Editing an antibody Fv against a Pseudomonas DUF2591 domain-containing protein

The starting design is an antibody Fv that sits on a DUF2591 domain-containing protein from Pseudomonas, with VH lying against the target's helices and VL mainly along its strands. Every structure and binding outcome here comes from computational prediction, not measurement.

Target: MSVVEVELRDLEGWALGWAVAQVLGVEVKLSAPHNGTYWRVALASTGYAYRPSTDWNQGGPLMDKYAKCFGMVTDSEPPKFRAFAHDAGPVGFCRIAGGSTILEAFCRALVRLHRGDVVLVPEVLVKPVEVAANAARPV

Starting Fv: VH: QITLKESGPTLVKPTQTLTLTCTFSGFSLSSAGVDASWIRQPPGKALEWLALILQNNYKVNNPSLKSRLTVTKDTSKNQVVLTMTNMDPVDTATYYCARALGYYAFDYWGQGTLVTVSS VL: DIQMTQSPSSLSTSVGDRVTITCRASQGISSYLAWYQQKPGKAPKLLIYEASRLQSGVASRFSGSGSGTDFTFTISSLQPEDVATYFCQQARPSGRTFGQGTKLEIK

Computed backbone of the complex, before any changes:
Amino acid sequence: MSVVEVELRDLEGWALGWAVAQVLGVEVKLSAPHNGTYWRVALASTGYAYRPSTDWNQGGPLMDKYAKCFGMVTDSEPPKFRAFAHDAGPVGFCRIAGGSTILEAFCRALVRLHRGDVVLVPEVLVKPVEVAANAARPV
Amino acid sequence: QITLKESGPTLVKPTQTLTLTCTFSGFSLSSAGVDASWIRQPPGKALEWLALILQNNYKVNNPSLKSRLTVTKDTSKNQVVLTMTNMDPVDTATYYCARALGYYAFDYWGQGTLVTVSS
Amino acid sequence: DIQMTQSPSSLSTSVGDRVTITCRASQGISSYLAWYQQKPGKAPKLLIYEASRLQSGVASRFSGSGSGTDFTFTISSLQPEDVATYFCQQARPSGRTFGQGTKLEIK
């Protein structure tokens, strides 16, 4: 499975979740597309989807541990969010990032803290893969 | 204290396969965001990056050597292993292992091991 | 493949002098550049990462600047222990290339 460079500002969805797993040491695997969906990220231990940038049950505990602050920026329509992530040390090295949601902004900030503005991700997570359903279909 | 130590043969004959092991001490390869790498330096020449293995076991090899390189990681032994096939005298170099932690620079290096390829 | 062109290839100067070494990338690398010091028979030592950030435990006389394709490494006041070869490295995650090095000597 090949990897590609992705700019942090373009990092979203399953690719962002994979990058969060990489920086936190969470073991994940790639799940093949079903019914014209993208390749997905799943926890290696349980097979459950890993999407901390959209799932508050996964992202919320990470924010509780690593978020310094976050807020809405109202200079655009629709409004955007910014979040600061820090390492859990006493006097913080921290990084800011933006996003369309609090969780997206925070997850990007967390990835930026550990990897900077360019991240390696599996190529299949950055492009949609439409599943051709009809291998048996007559010509 | 974080240390990395390369081990393996120092003399290899042409066409043989080189296997080098890097052992990490004072730090776990299973730690968040840790990548491991192999780099070599021919005598008197520039450093040449060989391969990177990401914390989650994705591998990136130098394209010019891709077919000859295998990198594996054993987190239970805190080790990374380089295997390089079909050795040639031009592969004579000091081989280093290194840690990459954030921003993809190499913050800790082993002392290196000189591997000589000759008949 | 991103090539790194480093200059000068060698430099001889006096203790206390300001030293400047440059590195040029064949294509844009943003700020993903590191600087290393290597003494004979030793492994490289990371001095600067992300173009300008000083690695922990590195003396403040070392600094780096630049972005894109043109980067500069500076020793503000050369010390005798700074005799070494200095390398730049593009630190993009998909591949790394090193400069050929600058051998720094004292007159």
């Amino acid at each position: 499975m090949s990897v590609v460079e992705v700019e942090l500002r373009d990092l979203e969805g399953w690719a962002l979740g994979w990058a969060v797993a990489q920086v936190l040491g969470v073991e994940v695997k790639l799940s093949a597309p079903h019914n014209g969906t993208y390749w997905r990220v799943a926890l290696a231990s349980t097979g459950y989807a890993y999407r901390p940038s959209t799932d508050w049950n996964q992202g919320g505990p990470l924010m509780d541990k690593y978020a310094k602050c976050f807020g809405m920026v109202t200079d655009s329509e629709p409004p955007k969010f910014r979040a600061f992530a820090h390492d859990a040390g006493p006097v913080g090295f921290c990084r800011i990032a933006g996003g369309s949601t609090i969780l997206e902004a925070f997850c990007r900030a967390l990835v930026r803290l550990h990897r900077g503005d360019v991240v390696l991700v599996p190529e299949v997570l950055v492009k949609p893969v439409e599943v051709a359903a009809n291998a048996a279909r007559p010509v | 204290q974080i240390t990395l130590k390369e081990s393996g043969p120092t003399l290899v004959k042409p066409t043989q396969t080189l296997t080098l092991t890097c052992t990490f001490s004072g730090f776990s390869l299973s730690s968040a965001g840790v990548d491991a790498s192999w780099i070599r330096q021919p005598p008197g020449k520039a450093l040449e990056w060989l391969a990177l293995i990401l914390q989650n076991n994705y591998k990136v090899n130098n394209p010019s050597l891709k077919s000859r390189l295998t990198v594996t990681k054993d987190t239970s032994k805190n080790q990374v292993v380089l295997t390089m096939t079909n050795m040639d005298p031009v592969d004579t170099a000091t081989y280093y292992c290194a840690r990459a932690l954030g921003y993809y620079a190499f913050d800790y290096w082993g002392q290196g091991t000189l591997v000589t390829v000759s008949s | 493949d991103i090539q790194m062109t480093q200059s000068p290839s060698s430099l001889s100067t006096s203790v206390g002098d300001r030293v400047t070494i440059t590195c040029r990338a064949s294509q844009g690398i943003s700020s993903y550049l590191a600087w290393y010091q290597q003494k004979p028979g030793k492994a490289p030592k990371l001095l600067i990462y992300e173009a300008s950030r000083l690695q922990s435990g590195v003396a403040s006389r070392f600094s780096g600047s630049g972005s894109g394709t043109d980067f500069t490494f500076t020793i503000s006041s050369l010390q005798p222990e700074d005799v070494a070869t200095y390398f730049c490295q593009q630190a993009r995650p998909s591949g790394r290339t090193f400069g050929q090095g600058t051998k720094l000597e004292i007159k």

Numbering is sequential along each chain. Binder residues carry VH or VL, and unprefixed residues are the target's. R115 pairs with VH D35 and lies against VH Y103 and VH Y104. On one side, VH Y58 covers M1, V3, W18 and P122. On the other, VL reaches E5, D117, V118 and L120. This design is the first baseline.

Step 1 is VL Y32S/R92K. The tyrosine hydrogen-bonds to the backbone of D117 and V118, and the arginine forms a salt bridge with E5. The variant ranks lower and cannot be placed reliably. Serine is probably too short to reach that backbone, though either edit could be responsible.

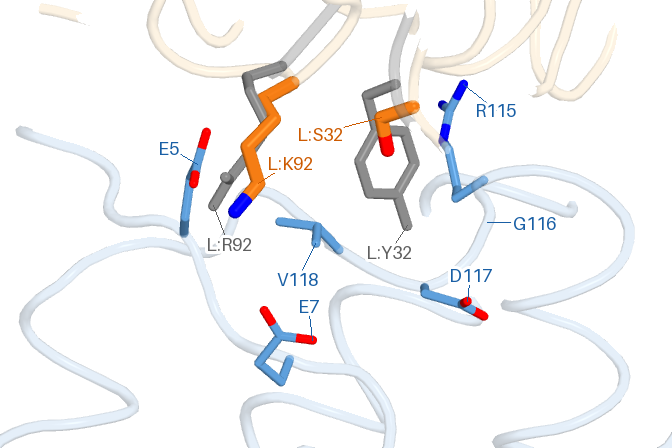
VL Y32S/R92K near target E5, E7, D117 and V118, with old side chains gray, new ones orange and target residues blue. Each close-up shows one of several predicted models, with close polar atoms joined by dashes; some don't hold up in repeat predictions, and the text doesn't count them.

Step 2 combines VH A32D, where alanine rests on L24, with VL P93E, where proline contacts E5, V118 and L120. It is computed to be strongly unfavorable. No dependable pose emerges, but a glutamate beside E5 plausibly brings repulsion.

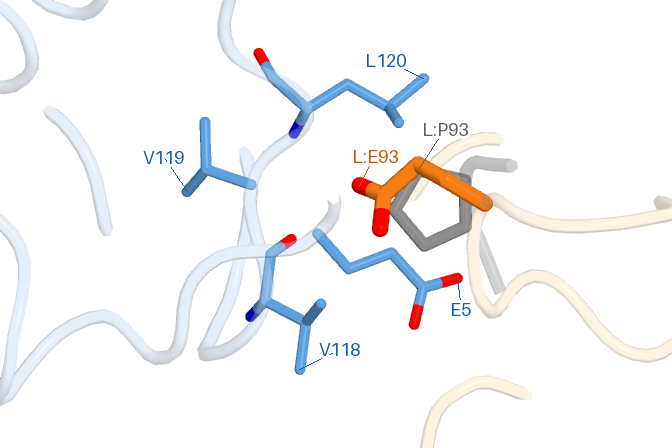
VL P93E beside target E5, V118, V119 and L120.

Step 3, VH L54F/N56S, replaces residues touching L120 and W18, respectively. This is expected to be a weaker binder. The serine hydrogen-bonds to Q22, the phenylalanine only grazes the target, and the VL E50 salt bridge to R95 disappears. The larger ring may shift how the Fv sits.

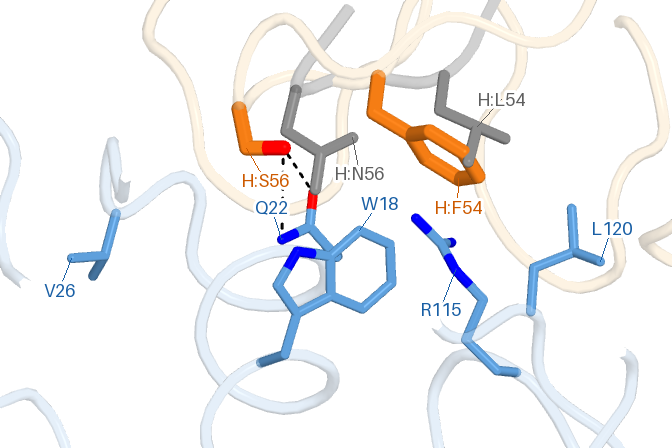
VH L54F/N56S with target W18, Q22, R115 and L120.

Step 4 is VH D35W/Y103S. The aspartate pairs with R115, while the tyrosine covers R115 and G116 and hydrogen-bonds to R95. The pair is computed to be unfavorable. Its pose is uncertain, but R115 presumably loses both a countercharge and an aromatic neighbor.

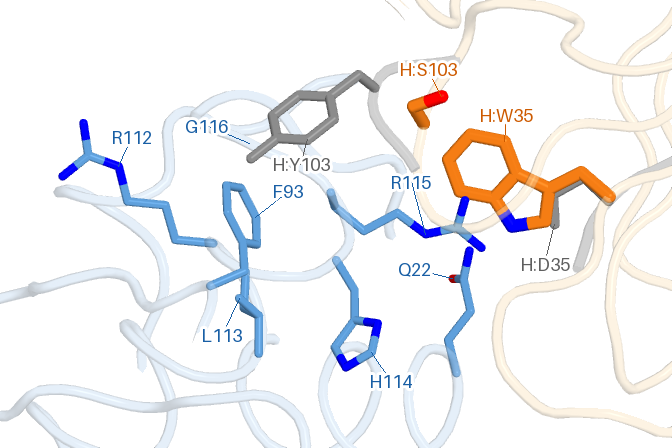
VH D35W/Y103S laid onto the earlier pose, near target H114, R115 and G116.

Step 5, VH Y104D, changes the other VH tyrosine against R115. It ranks far lower, with no trustworthy placement. An acid near arginine sounds attractive, but it apparently cannot replace a ring that offers packing and perhaps a cation-pi interaction.

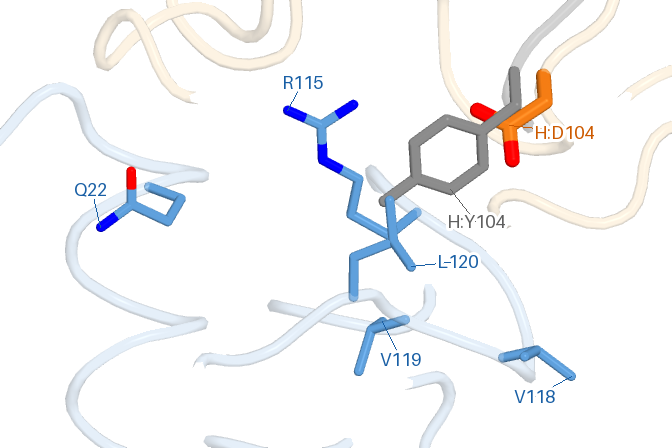
VH Y104D near target Q22, R115, V118 and L120.

Step 6 is VH G33Y/VL P93M. The glycine skims Q22, V23 and R115, and the proline sits on E5, V118 and L120. A much weaker binder is expected. The pose is unresolved, so crowding by the tyrosine and loss of proline's rigidity are only guesses.

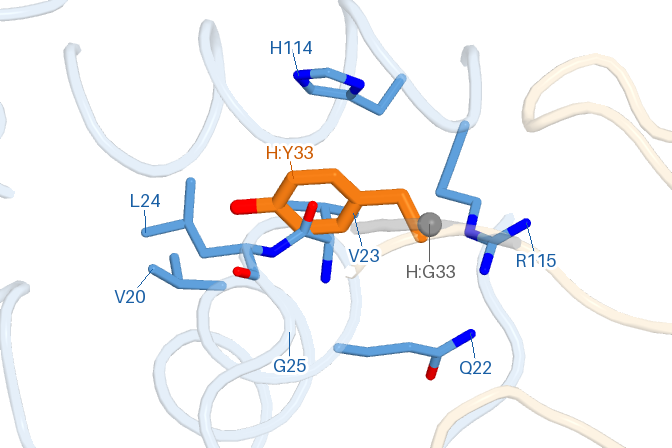
VH G33Y laid onto the earlier pose, near target Q22, V23 and R115.

Step 7 is VH A32S/VL S30K. The alanine touches L24, and the VL serine has no consistent partner. The variant ranks higher and becomes the baseline. The lysine forms a salt bridge with E7 and lies along D117 and V118, while VH S32 makes only glancing contacts. Matching this acidic patch is the likelier source of the gain, although the edits are not tested separately.

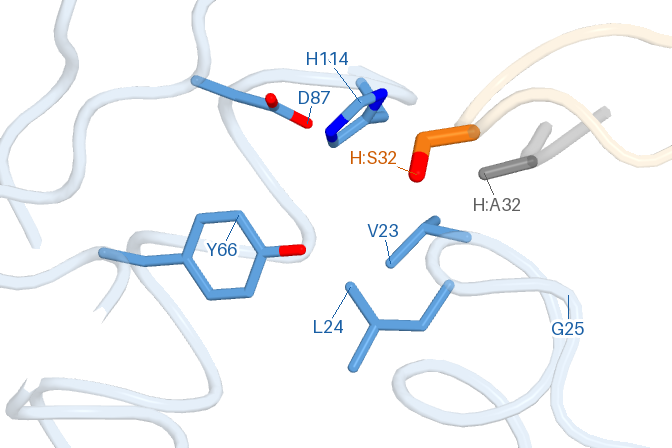
VH A32S among target V23, L24, Y66, D87 and H114.

Step 8, VL Y32P, replaces a tyrosine that now hydrogen-bonds to the backbone of R115, D117 and V118. The edit is computed to be highly unfavorable. Proline makes no lasting contact, and VL K30 slips off V118. This suggests the tyrosine is an anchor, though proline may also distort the loop.

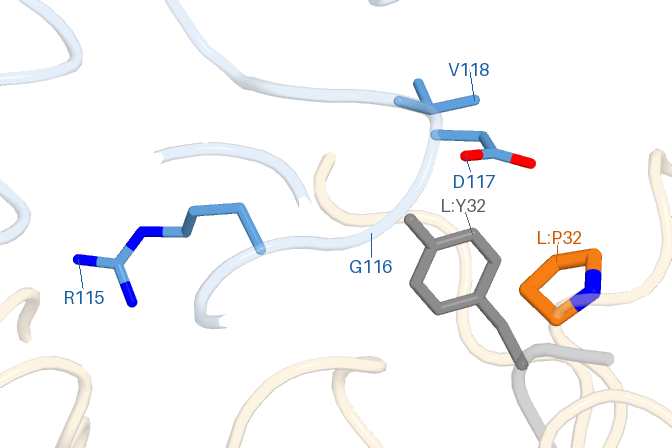
VL Y32P opposite target R115, G116, D117 and V118.

Step 9 is VH N56T/VL P93R. In this baseline the asparagine touches W18 and Q22, and the proline V118 and L120. The result ranks far lower. Threonine hydrogen-bonds to Q22 and arginine pairs with E5 and E7, but VL K30 trades E7 for D117 and VH Y104 leaves R115. The new salt bridges seem to come at the cost of more useful contacts.

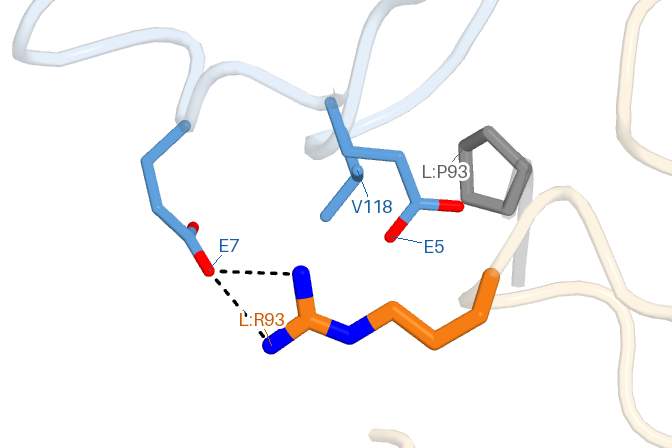
VL P93R near target E5, E7 and V118, with the old binder laid onto the new pose.

Step 10, VH N56L/G102N, changes the same asparagine and a glycine that brushes V91, H114 and R115. It ranks about level, so the baseline stays. Leucine meets K29 and the new asparagine hydrogen-bonds to H114. Those gains may be offset as VH L101 loses P90 and VH Y103 loses its bond to R95.

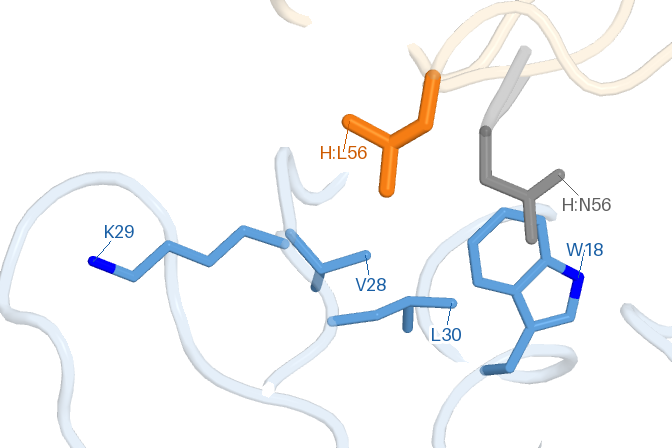
VH N56L near target W18, V28, K29 and L30, with the old binder laid onto the new pose.

Step 11 is VH L54I, at a leucine now only loosely touching W18 and Q22. This is expected to be a stronger binder, and it is carried forward. Isoleucine settles against W18 as VH Y58 gives up that contact, and VH N56 gains a hydrogen bond to the V28 backbone. Branching nearer the main chain may seat this loop better.

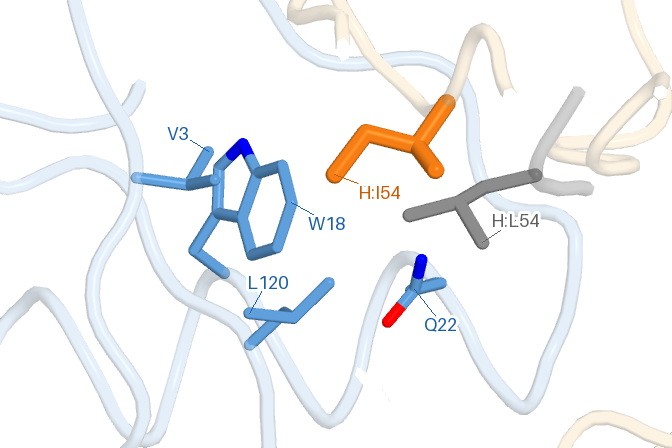
VH L54I with target V3, W18, Q22 and L120.

Step 12, VH I54L/Y58L, reverts the isoleucine on W18 and replaces a tyrosine spanning M1, S2, V3, L30 and P122. The ranking is essentially unchanged, and the baseline holds. VH L54 touches L120, while VH L58 covers M1, V3, W18 and P122, perhaps compensating by taking over W18.

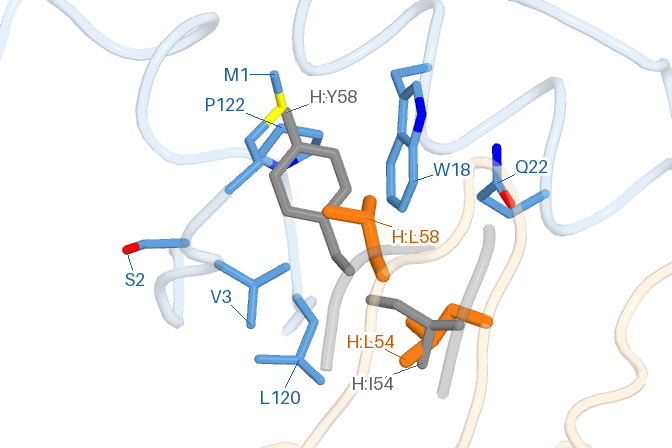
VH I54L/Y58L with target M1, V3, W18, L120 and P122.

Step 13 is VH N56L/G102R. The asparagine hydrogen-bonds to W18 and the V28 backbone, and the glycine lightly contacts H114 and R115. The pair is computed to be favorable and joins the baseline. Leucine lies against W18, K29 and L30, although VH I54 leaves W18. Arginine forms a salt bridge with D87 and rests on H114. Comparison with step 10 points toward the arginine, but VH 54 also differs, so the credit is uncertain.

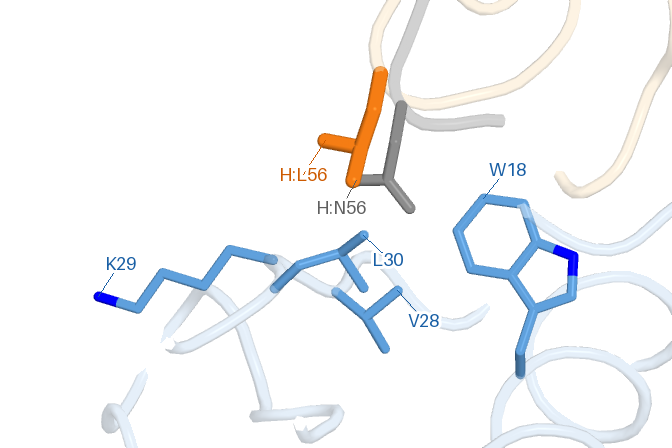
VH N56L beside target W18, V28, K29 and L30.

Step 14 is VH G33F/A100R. The glycine's backbone hydrogen-bonds to R115, which the alanine just reaches. The variant ranks lower. Phenylalanine keeps that bond and adds contact with V23 and G25, but the arginine merely grazes L120 and the VH D35 salt bridge to R115 is lost. An added positive charge here may compete with R115.

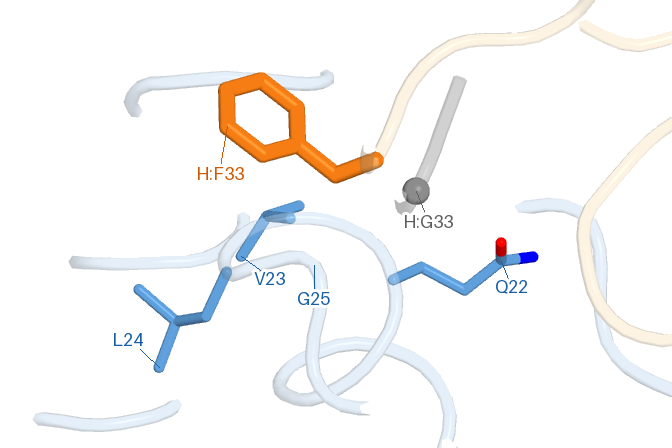
VH G33F near target Q22, V23, L24 and G25.

Step 15 tries VH Y58L alone, where tyrosine covers M1, S2, V3, W18, L30 and P122. It is computed to be roughly neutral and is not kept. Leucine retains all but S2 and L30, suggesting that hydrophobic coverage matters more here than the ring or hydroxyl.

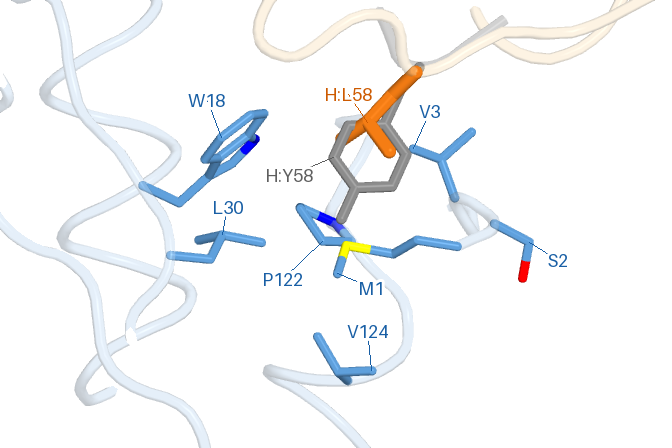
VH Y58L with target M1, S2, V3, W18, L30 and P122.

Step 16 is VH S31M/L56I. The serine skims G25 and E27, and the leucine contacts W18, K29 and L30. This is expected to be a weaker binder. Methionine hardly engages, isoleucine holds no stable contact, and VH Q55 loses its hydrogen bond to Q22. Shape, and not just hydrophobicity, probably matters at VH 56.

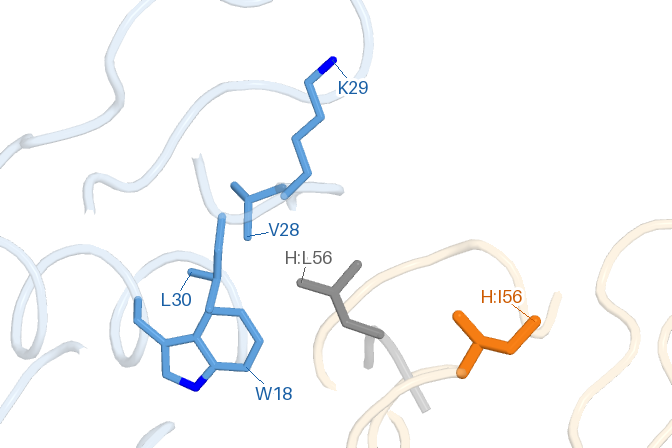
VH L56I near target W18, V28, K29 and L30.

The best design is the one from step 13, carrying VH A32S/L54I/N56L/G102R and VL S30K. It ranks far higher than the start, and its interface is predicted with confidence.

Final Fv: VH: QITLKESGPTLVKPTQTLTLTCTFSGFSLSSSGVDASWIRQPPGKALEWLALIIQLNYKVNNPSLKSRLTVTKDTSKNQVVLTMTNMDPVDTATYYCARALRYYAFDYWGQGTLVTVSS VL: DIQMTQSPSSLSTSVGDRVTITCRASQGIKSYLAWYQQKPGKAPKLLIYEASRLQSGVASRFSGSGSGTDFTFTISSLQPEDVATYFCQQARPSGRTFGQGTKLEIK

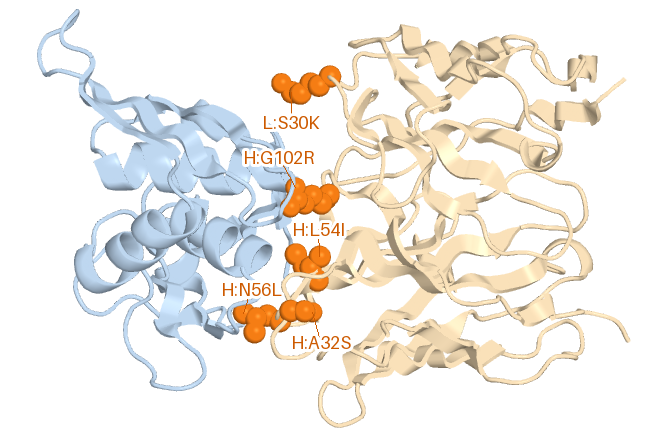
The whole final complex, with the target pale blue, the binder pale orange and side chains that differ from the start as orange spheres.

For this target, the predictions favor a binder built around R115, with an acid at VH 35, tyrosines at VH 103 and VH 104, and backbone hydrogen bonds from VH G33 and VH L101. They also favor a tyrosine at VL 32 to reach the target backbone, and keeping proline at VL 93, although its replacements all come with a second edit.

Around that core, the preferred design matches charges: VL K30 with E7, VL R92 with E5, VL E50 with R95 and VH R102 with D87. Near W18 it uses shaped hydrophobic side chains, with isoleucine at VH 54, leucine at VH 56 and tyrosine at VH 58, where leucine does about as well. The predictions argue against removing the core tyrosines, placing an acid beside E5, or adding bulk or charge that pulls R115 from its partners, even when new contacts appear in exchange.